# Minibinder substitutions at a Duganella DUF4351 surface

The binder covered a largely helical surface of a DUF4351 domain-containing protein from Duganella. Aliphatic side chains, methionines and a tryptophan made much of this surface hydrophobic, with a polar threonine and histidine site on one side and a cluster of arginines on another. All structures here were computed, and the effects on binding are predictions that have not been checked by experiment.

Target sequence, possibly a single domain of the protein: MTFSFGTAKLLDYVTDMEALESSDNPIAWVTLAHALTQRARHDADKLYVAKRHLTQLLFMHGWRERRIIVLFDVINWMMTLPEPYERRYLEEVIWLAKEGGMKKLFNPLEQMLINDGIKIGLERGIEQGIERGMERGIEQGLAQGRKEGATAILERQLVRRFGPLPPVVSDKLAKASLAQVEVWSDALVTAQSLKQLFHEEFPSGRQ

Starting minibinder, 69 residues with three helices: SPIVTYVKWIVIALLLDAKEAEEDDEKEEVKREIRDAIALIDYFKKNGPPEDNPTLNIFKAMLQKQLAQ

Structure prediction before any mutation:
């Protein structure tokens, strides 16, 4: 079995809500949650109905308790209800979990409901912190990856044209910003020496 | 980007679930699901907007790191 086959099946699910609902793959459940969030837009009634439905499906898949708790946190991060709807939703979820035999989840869900506005605000603060931390990590990783890639290409081209680089040049490349690496890459087109490219003499006396 | 946002939620869900997996069969199940998510990312890299690819590569690297654990 190839990943391409599994990927095609998941993408078929994106256009078929009934297929997403019947899948026991957690990716399908997250896909359904994302699709329903987009379809609800700013309609709080639609968002409430969707969130309740997704929660019922979450309990129905027979997944381990720790997975259910994780995905319950994820849905609460994806689908923010106004407080009257949020409290009603949590009350209904506790009732449904009790009737569905999900007794192991009763105390966690009850704790979320009994908590005053501080707990609901804390959960939203944690979600925002994870989202910001992930966004910042992506930005930093993207910036570092672009710099590292550009530096590797430049260093390879320098070695190809000028031979083994003095360690001071390698250190210079490692410390430079992406902008500086790009300037040097552009200048390499016409440069005839390392001295010309970097506008300085190097300690080896030859380069 | 709608694709990046969608994949982000998948990555968050799977990485958190991997952290909470305790039994060997749970860990293997999550690894299978992480491989599915990587295949989905590769699909979007091939068929989606090229401007998403740098971010999608970061998501893929995060998932691959989890598989190595």
């Amino acid at each position: 079995m190839t990943f391409s086959f599994g990927t095609a099946k998941l993408l078929d699910y994106v256009t078929d809500m009934e297929a997403l609902e019947s899948s026991d793959n957690p990716i399908a459940w997250v896909t359904l949650a994302h699709a329903l969030t987009q379809r609800a837009r700013h309609d709080a009634d639609k968002l409430y109905v969707a969130k309740r439905h997704l929660t019922q499906l979450l309990f129905m898949h027979g997944w381990r308790e720790r997975r259910i708790i994780v995905l319950f946190d994820v849905i609460n991060w994806m689908m923010t209800l106004p407080e009257p709807y949020e409290r009603r939703y949590l009350e209904e979820v506790i009732w449904l979990a009790k009737e569905g035999g999900m007794k192991k989840l009763f105390n966690p869900l009850e704790q979320m409901l009994i908590n005053d506005g501080i707990k609901i605000g804390l959960e939203r603060g944690i979600e925002q912190g994870i989202e910001r931390g992930m966004e910042r990590g992506i930005e930093q990783g993207l910036a570092q990856g672009r710099k590292e890639g550009a530096t590797a290409i430049l260093e390879r081209q320098l070695v190809r044209r000028f031979g083994p680089l003095p360690p001071v040049v390698s250190d210079k490349l490692a410390k430079a910003s992406l902008a500086q690496v790009e300037v040097w890459s552009d200048a390499l087109v016409t440069a005839q020496s390392l001295k010309q490219l970097f506008h300085e003499e190097f300690p080896s006396g030859r380069q | 980007s709608p694709i990046v946002t969608y994949v982000k939620w998948i990555v968050i869900a799977l990485l958190l679930d991997a952290k909470e997996a305790e039994e060997d069969d749970e860990k293997e199940e999550v690894k299978r699901e992480i491989r599915d998510a990587i295949a989905l990312i590769d699909y979007f890299k091939k068929n989606g907007p090229p401007e998403d690819n740098p971010t999608l590569n970061i998501f893929k690297a995060m998932l691959q790191k989890q598989l190595a654990q």

Each variant was made from the reference, meaning the best design up to that point, and compared with it. The starting design was the first reference.

## The aromatic residues of helix 1

With W9K+E22D+E26D, computed binding went down sharply. In the reference, binder W9 lay against target W77 and M78, while E22 in the following loop and E26 in helix 2 formed salt bridges with target R66. The variant could not be placed reliably on the target. Lysine put a charge at a hydrophobic contact and the aspartates shortened the reach toward the arginine, but their separate effects were not resolved.

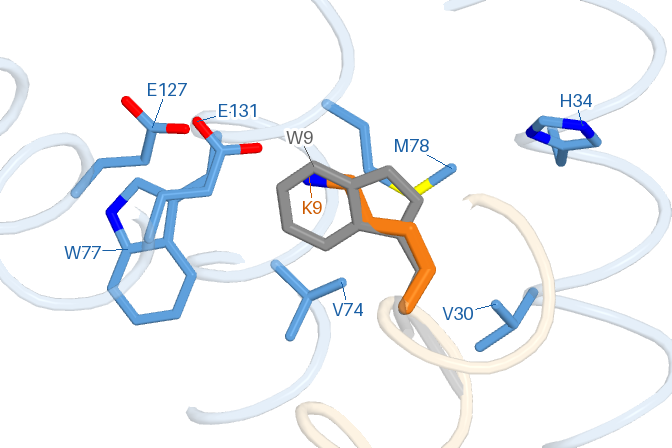
W9K, with the variant laid onto the earlier pose, showing the old side chain in gray, the new one in orange and target residues including V74, W77 and M78 in blue. These views use one predicted model apiece and draw its polar contacts as dashes; only those that persist from model to model count as bonds in the text.

Y6R also had a strongly negative predicted effect. The binder's tyrosine had hydrogen-bonded to target T31 and rested against both T31 and H34. With arginine there, no dependable binding pose emerged, suggesting that this site accommodated a long, positively charged side chain poorly.

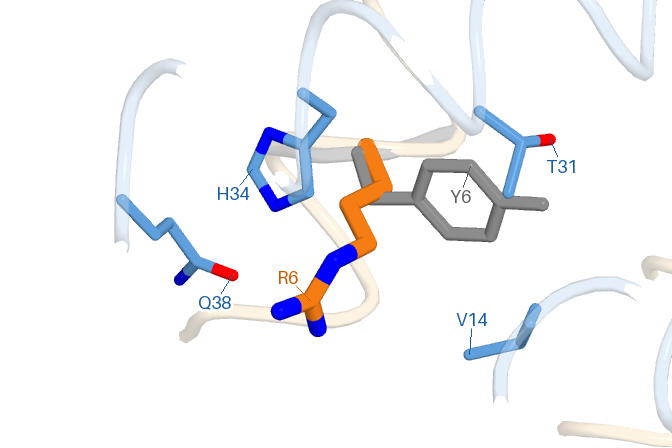
Y6R, with the variant laid onto the earlier pose, beside target T31, H34 and Q38.

## Helices 2 and 3 and the arginine cluster

A37V was predicted to bind much more weakly. The alanine in binder helix 2 had only grazed target I27, whereas valine packed against it. Contacts at the arginine cluster also rearranged, with binder D17 exchanging its salt bridge to target R64 for one to R66. The bulkier, beta-branched valine may have disturbed how the helix sat, despite the added hydrophobic contact.

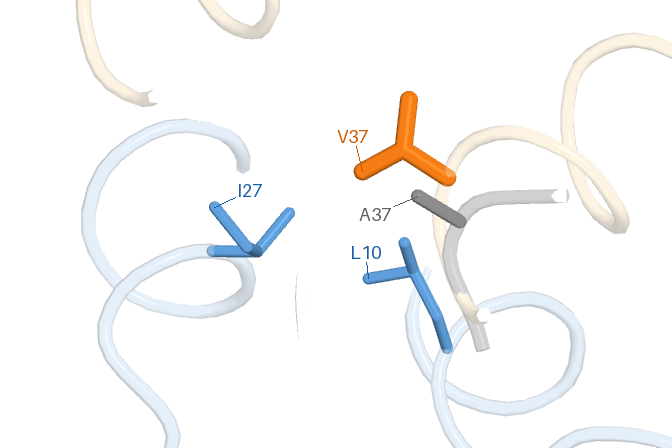
A37V beside target L10 and I27.

P54A improved the modelled interface and was carried forward in the new reference. Neither proline nor alanine at this helix 3 position made lasting contact with the target, so the contacts did not explain the gain. One plausible reason is a more regular helix, since alanine favors helical geometry and supplies the backbone amide hydrogen that proline lacks.

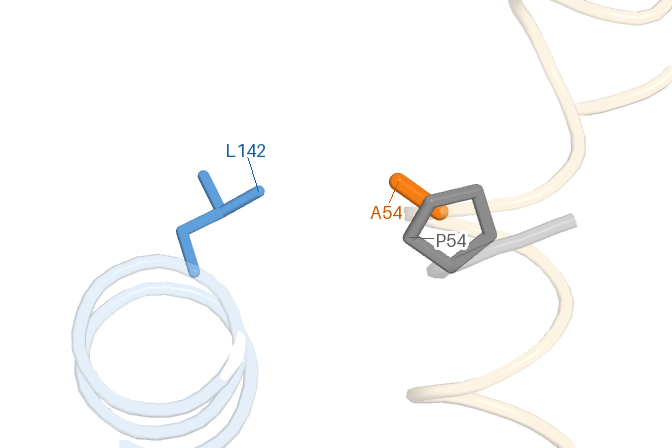
P54A shown with target L142.

The modelled interface deteriorated greatly with I10F+D17E+A39H. In helix 1, F10 met target I27 and V30 just as isoleucine had. Binder D17 had paired with target R66 and R67, whereas E17 kept only the R67 salt bridge and lay along R67 and V70. Position 39 in helix 2 had no stable target contact before or after. The loss could not be assigned to any one substitution.

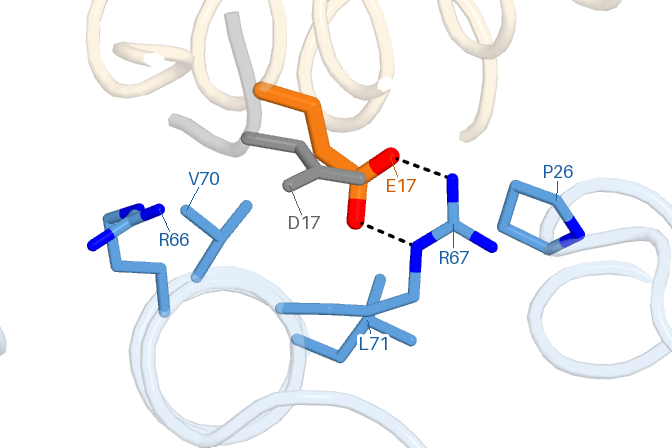
D17E among target P26, R66, R67 and V70.

Y43F lowered computed binding. Both rings reached from binder helix 2 to target L11, but the variant lost a contact elsewhere, between binder I58 and target L142. The side chains differ only by a hydroxyl, which may have suited a partly exposed position, although no hydrogen bond to the target accounted for its value.

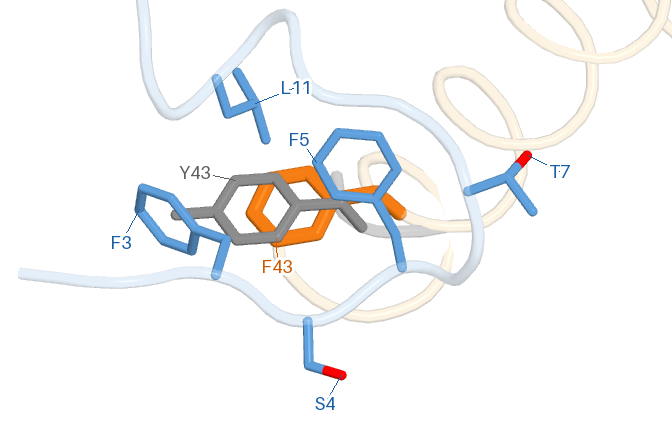
Y43F near target F3, T7 and L11.

For D36N, the predicted effect was large and negative. The helix 2 aspartate had hydrogen-bonded to target N25, while asparagine lay against target F3 in a shifted pose. Binder K8 and V11 left target M134, and binder I12 moved from target I130 to I126. Because the two side chains are similar in size, the charge or hydrogen-bonding pattern of the carboxylate probably helped to position the binder.

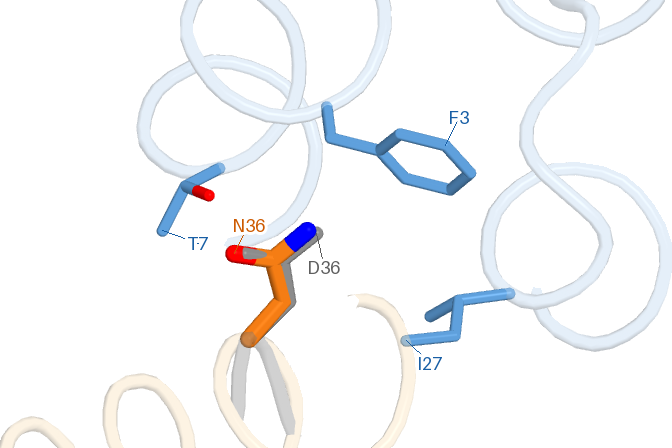
D36N, with the old binder laid onto the new pose, near target F3, T7 and I27.

## The end of helix 1 and the adjoining loop

E23W was predicted to bind more weakly. The loop glutamate had no regular partner on the target, and tryptophan merely brushed target R64. Meanwhile, binder K8 lost contact with target M134, and binder I12 and L16 with target I130. A large hydrophobic ring with nowhere to bury itself seemed a poor exchange for an acid near the arginines.

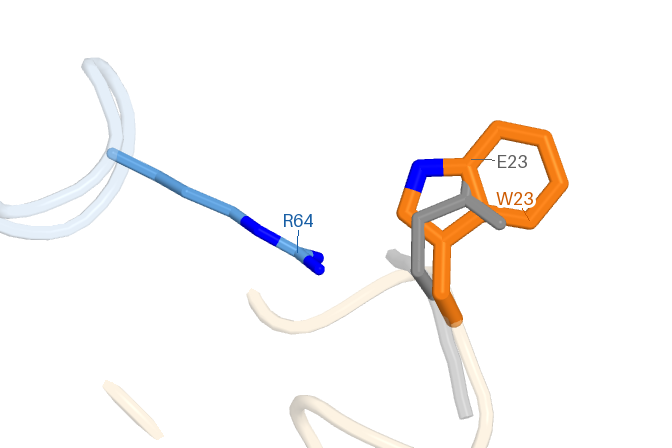
E23W beside target R64.

Computed binding fell steeply with L16I. Leucine in helix 1 had touched target V70 and I130. Isoleucine kept both and added target W77, and binder W9 gained target V74, so the contacts offered no clear explanation. Branching closer to the backbone may have strained the helix or its fit.

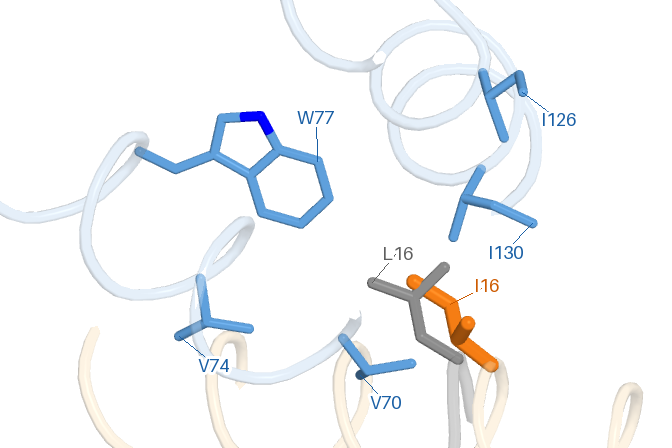
L16I among target V70, V74, W77 and I130.

K19N+E23I+A39M caused a marked deterioration of the modelled interface. These positions, in helix 1, the loop and helix 2 respectively, made no consistent target contacts in either design. Even so, binder V11 and I12 came away from target M134, and binder L16 from target I130. The effect was probably indirect, and which substitution caused it remained unknown.

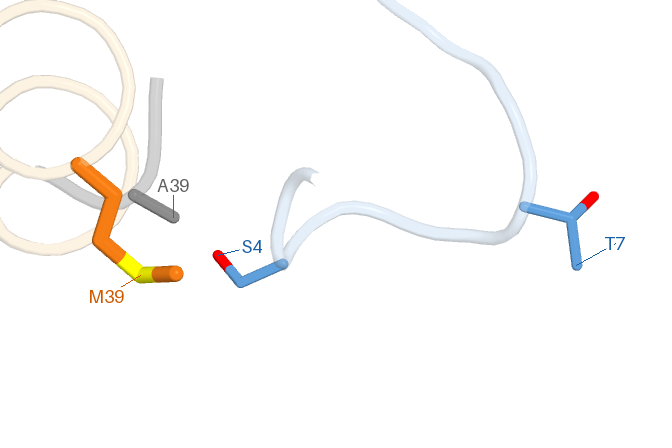
A39M near target S4 and T7.

## The target-facing sides of the helices

Y6L left computed binding essentially unchanged, and the reference kept tyrosine. Leucine gave up the hydrogen bond to target T31 but packed against V30, T31 and H34. Nearby, binder P2 gained a backbone hydrogen bond to H34 and binder T5 settled against the same histidine, while some packing with target M134 and L142 disappeared. Gains and losses may have balanced, and an aromatic ring appeared unnecessary here.

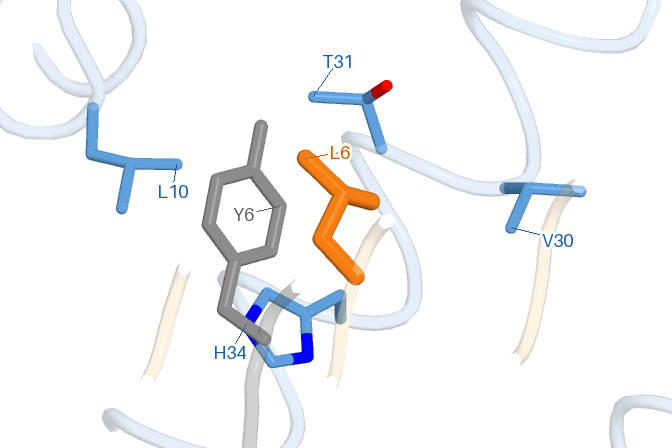
Y6L beside target V30, T31 and H34.

The predicted effect of L40F was negative. Leucine in binder helix 2 had made only glancing contact with target L10 and I27, whereas phenylalanine rested against target F3 and I27. As with A37V, added bulk facing I27 brought more contact without benefit, perhaps because this side of the helix had little room to spare.

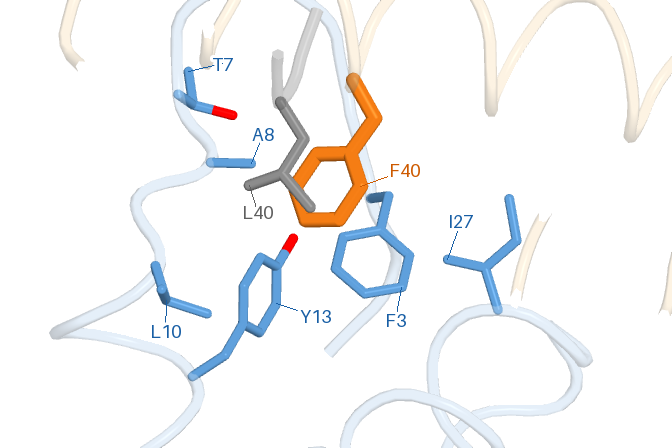
L40F among target F3, L10 and I27.

D17L was predicted to bind more tightly and joined P54A in the reference. The helix 1 aspartate had formed salt bridges with target R66 and R67, while leucine packed against target P26, R67 and V70. These offer a nonpolar surface, including the carbon chain of the arginine, which leucine could plausibly cover without the cost of stripping water from a carboxylate.

Contacts changed elsewhere too. Binder L15 and L16 gained target I138 and L142 respectively, and binder E20 paired with target R146, while some packing on target I130 was lost.

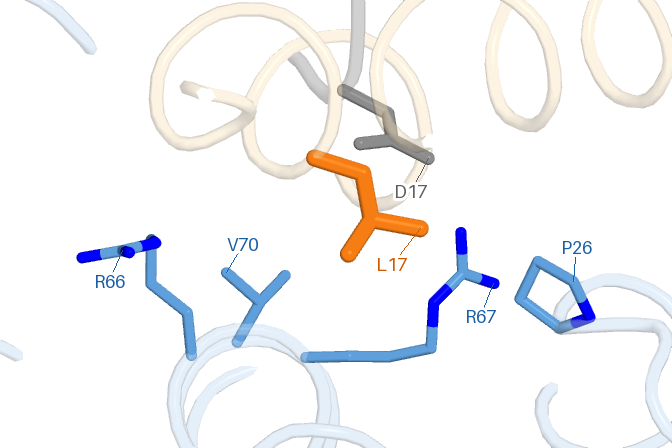
D17L among target P26, R66, R67 and V70.

W9Y was about neutral for predicted binding and was not retained. Tyrosine lay against target W77 and M78 as tryptophan had, although neighboring helix 1 residues changed partners. A smaller aromatic ring apparently sufficed for this hydrophobic patch.

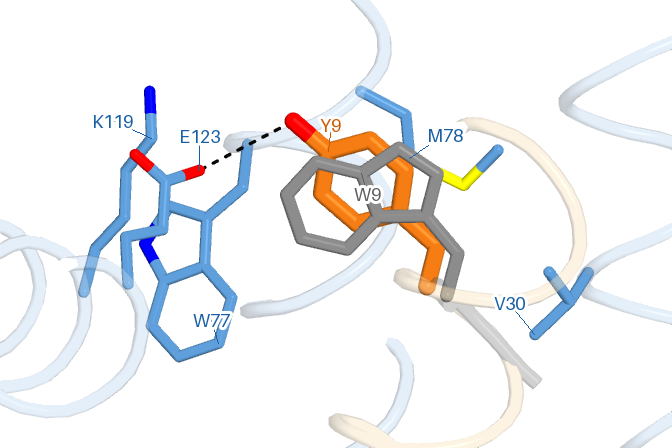
W9Y beside target W77 and M78.

With F59L, computed binding held roughly level, and the reference stayed as it was. The helix 3 phenylalanine had contacted target I130 and M134, whereas leucine had no persistent target partner. Elsewhere, binder Y6 gained target L10 and binder Y43 lost target L11. The ring's contacts seemed either to contribute little or to be readily compensated.

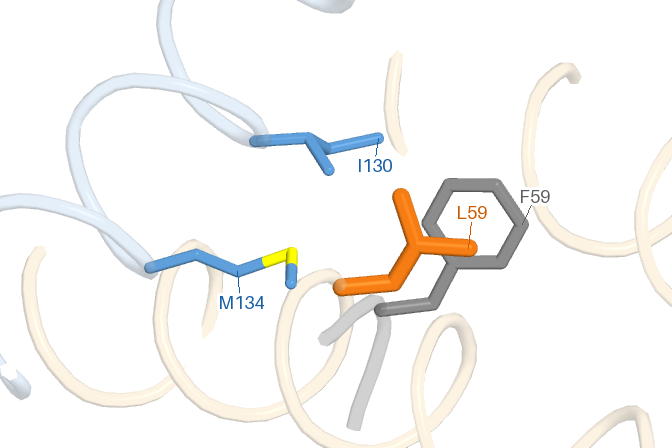
F59L shown with target I130 and M134.

## The polar and charged edges

E26R made no appreciable difference to predicted binding and was not carried forward. The helix 2 glutamate had formed salt bridges with target R64 and R66. Arginine still lay against R64 but brought like charges together, and binder D25 lost its own bridge to that residue. A new salt bridge from binder E20 to target R66 may have compensated, suggesting some redundancy among the binder's acids.

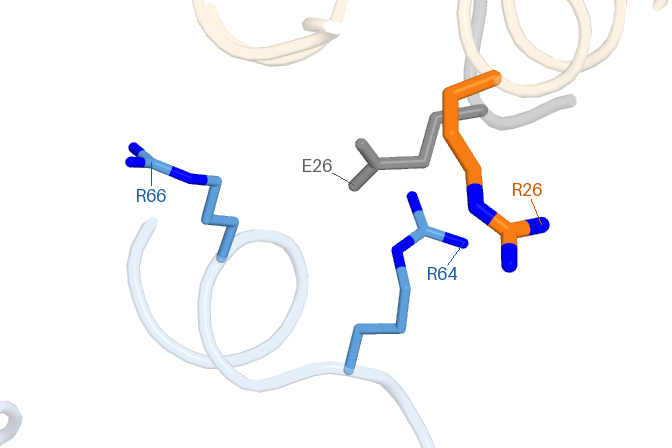
E26R beside target R64 and R66.

Computed binding went up with Y6N+K19E+E51S, which became the reference. Asparagine preserved the tyrosine's hydrogen bond to target T31 and its packing on T31 and H34. As with Y6L, binder P2 and T5 gained contacts with H34, possibly because a smaller residue let the start of helix 1 approach.

Binder K19 had touched target I138 and paired with target E139, whereas E19 paired with target R146. Position 51 in helix 3 had no stable target contact in either form. Binder F44 gained target V14, and the hydrogen bond from binder D36 to target N25 was among the contacts lost. None of the three substitutions was tried alone, so the gain belonged to the set.

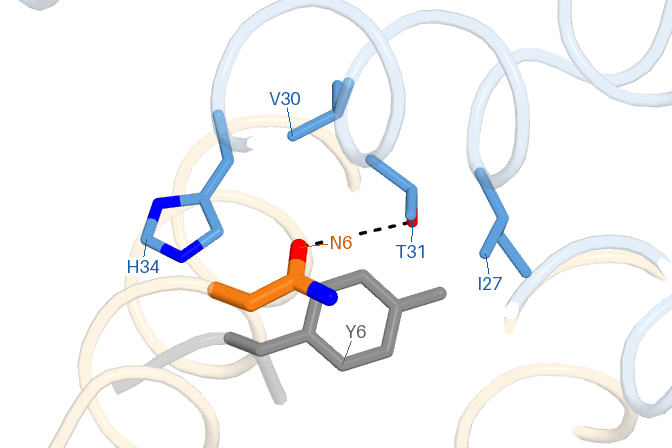
Y6N beside target I27, V30, T31 and H34.

E20D+E33K+L40Y was predicted to bind far more weakly. Binder E20 in helix 1 had made a backbone hydrogen bond to target R66, touched V70 and paired with R146. In helix 2, E33 had lain against target P26 and paired with R67, while L40 had only skimmed target L11, V14 and I27. The variant yielded no trustworthy pose. The shorter acid, the positive charge facing R67 and the larger ring at position 40 could each have contributed.

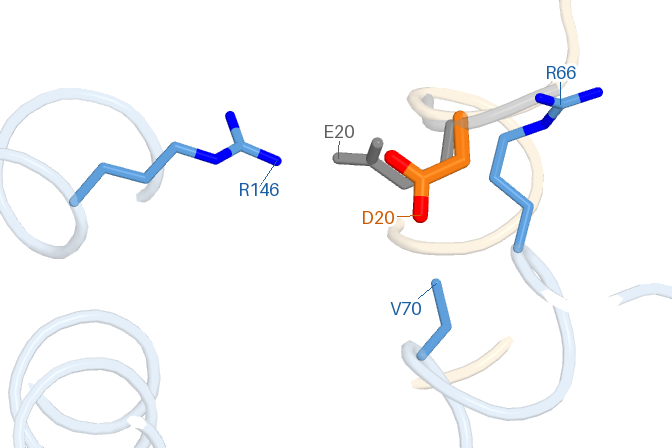
E20D, with the variant laid onto the earlier pose, near target R66, V70 and R146.

## The interface as a whole

The best design overall carried Y6N+D17L+K19E+E51S+P54A and was predicted to bind far more tightly than the starting design.

Final sequence: SPIVTNVKWIVIALLLLAEEAEEDDEKEEVKREIRDAIALIDYFKKNGPPSDNATLNIFKAMLQKQLAQ

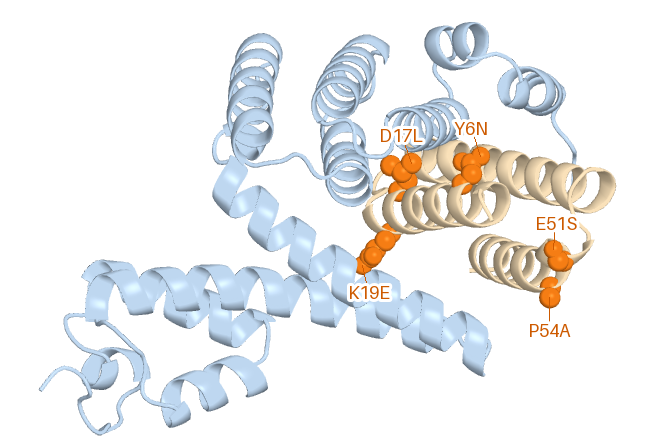
The whole final complex, with the target in pale blue, the binder in pale orange and side chains that differ from the start as orange spheres.

The predictions favored a hydrophobic face on binder helix 1. An aromatic residue at position 9 covered target W77 and M78, binder I10 and L14 met target I27, and leucines at 16 and 17 lay against target V70. Position 17 did better with leucine than with aspartate, despite the neighboring arginines. Position 6 accepted the uncharged tyrosine, leucine or asparagine against target T31 and H34.

Around that face, the preferred design placed acids opposite arginines: binder E19 and E20 at target R146, and binder E22, D25, E26, E29 and E33 at the cluster of target R64, R66 and R67, although E26 tolerated charge reversal. Elsewhere on the binder, the models favored keeping D36, A37, L40 and Y43, with alanine in place of proline at 54.

The predictions argued against arginine at binder position 6, beta-branched residues at 16 and 37, tryptophan at 23 and an aromatic ring at 40. Lysine at 9 or 33 was suspect too, though each was tried only in combination. Even the conservative D36N and Y43F lowered computed binding, so chemical similarity alone was a poor guide on this surface.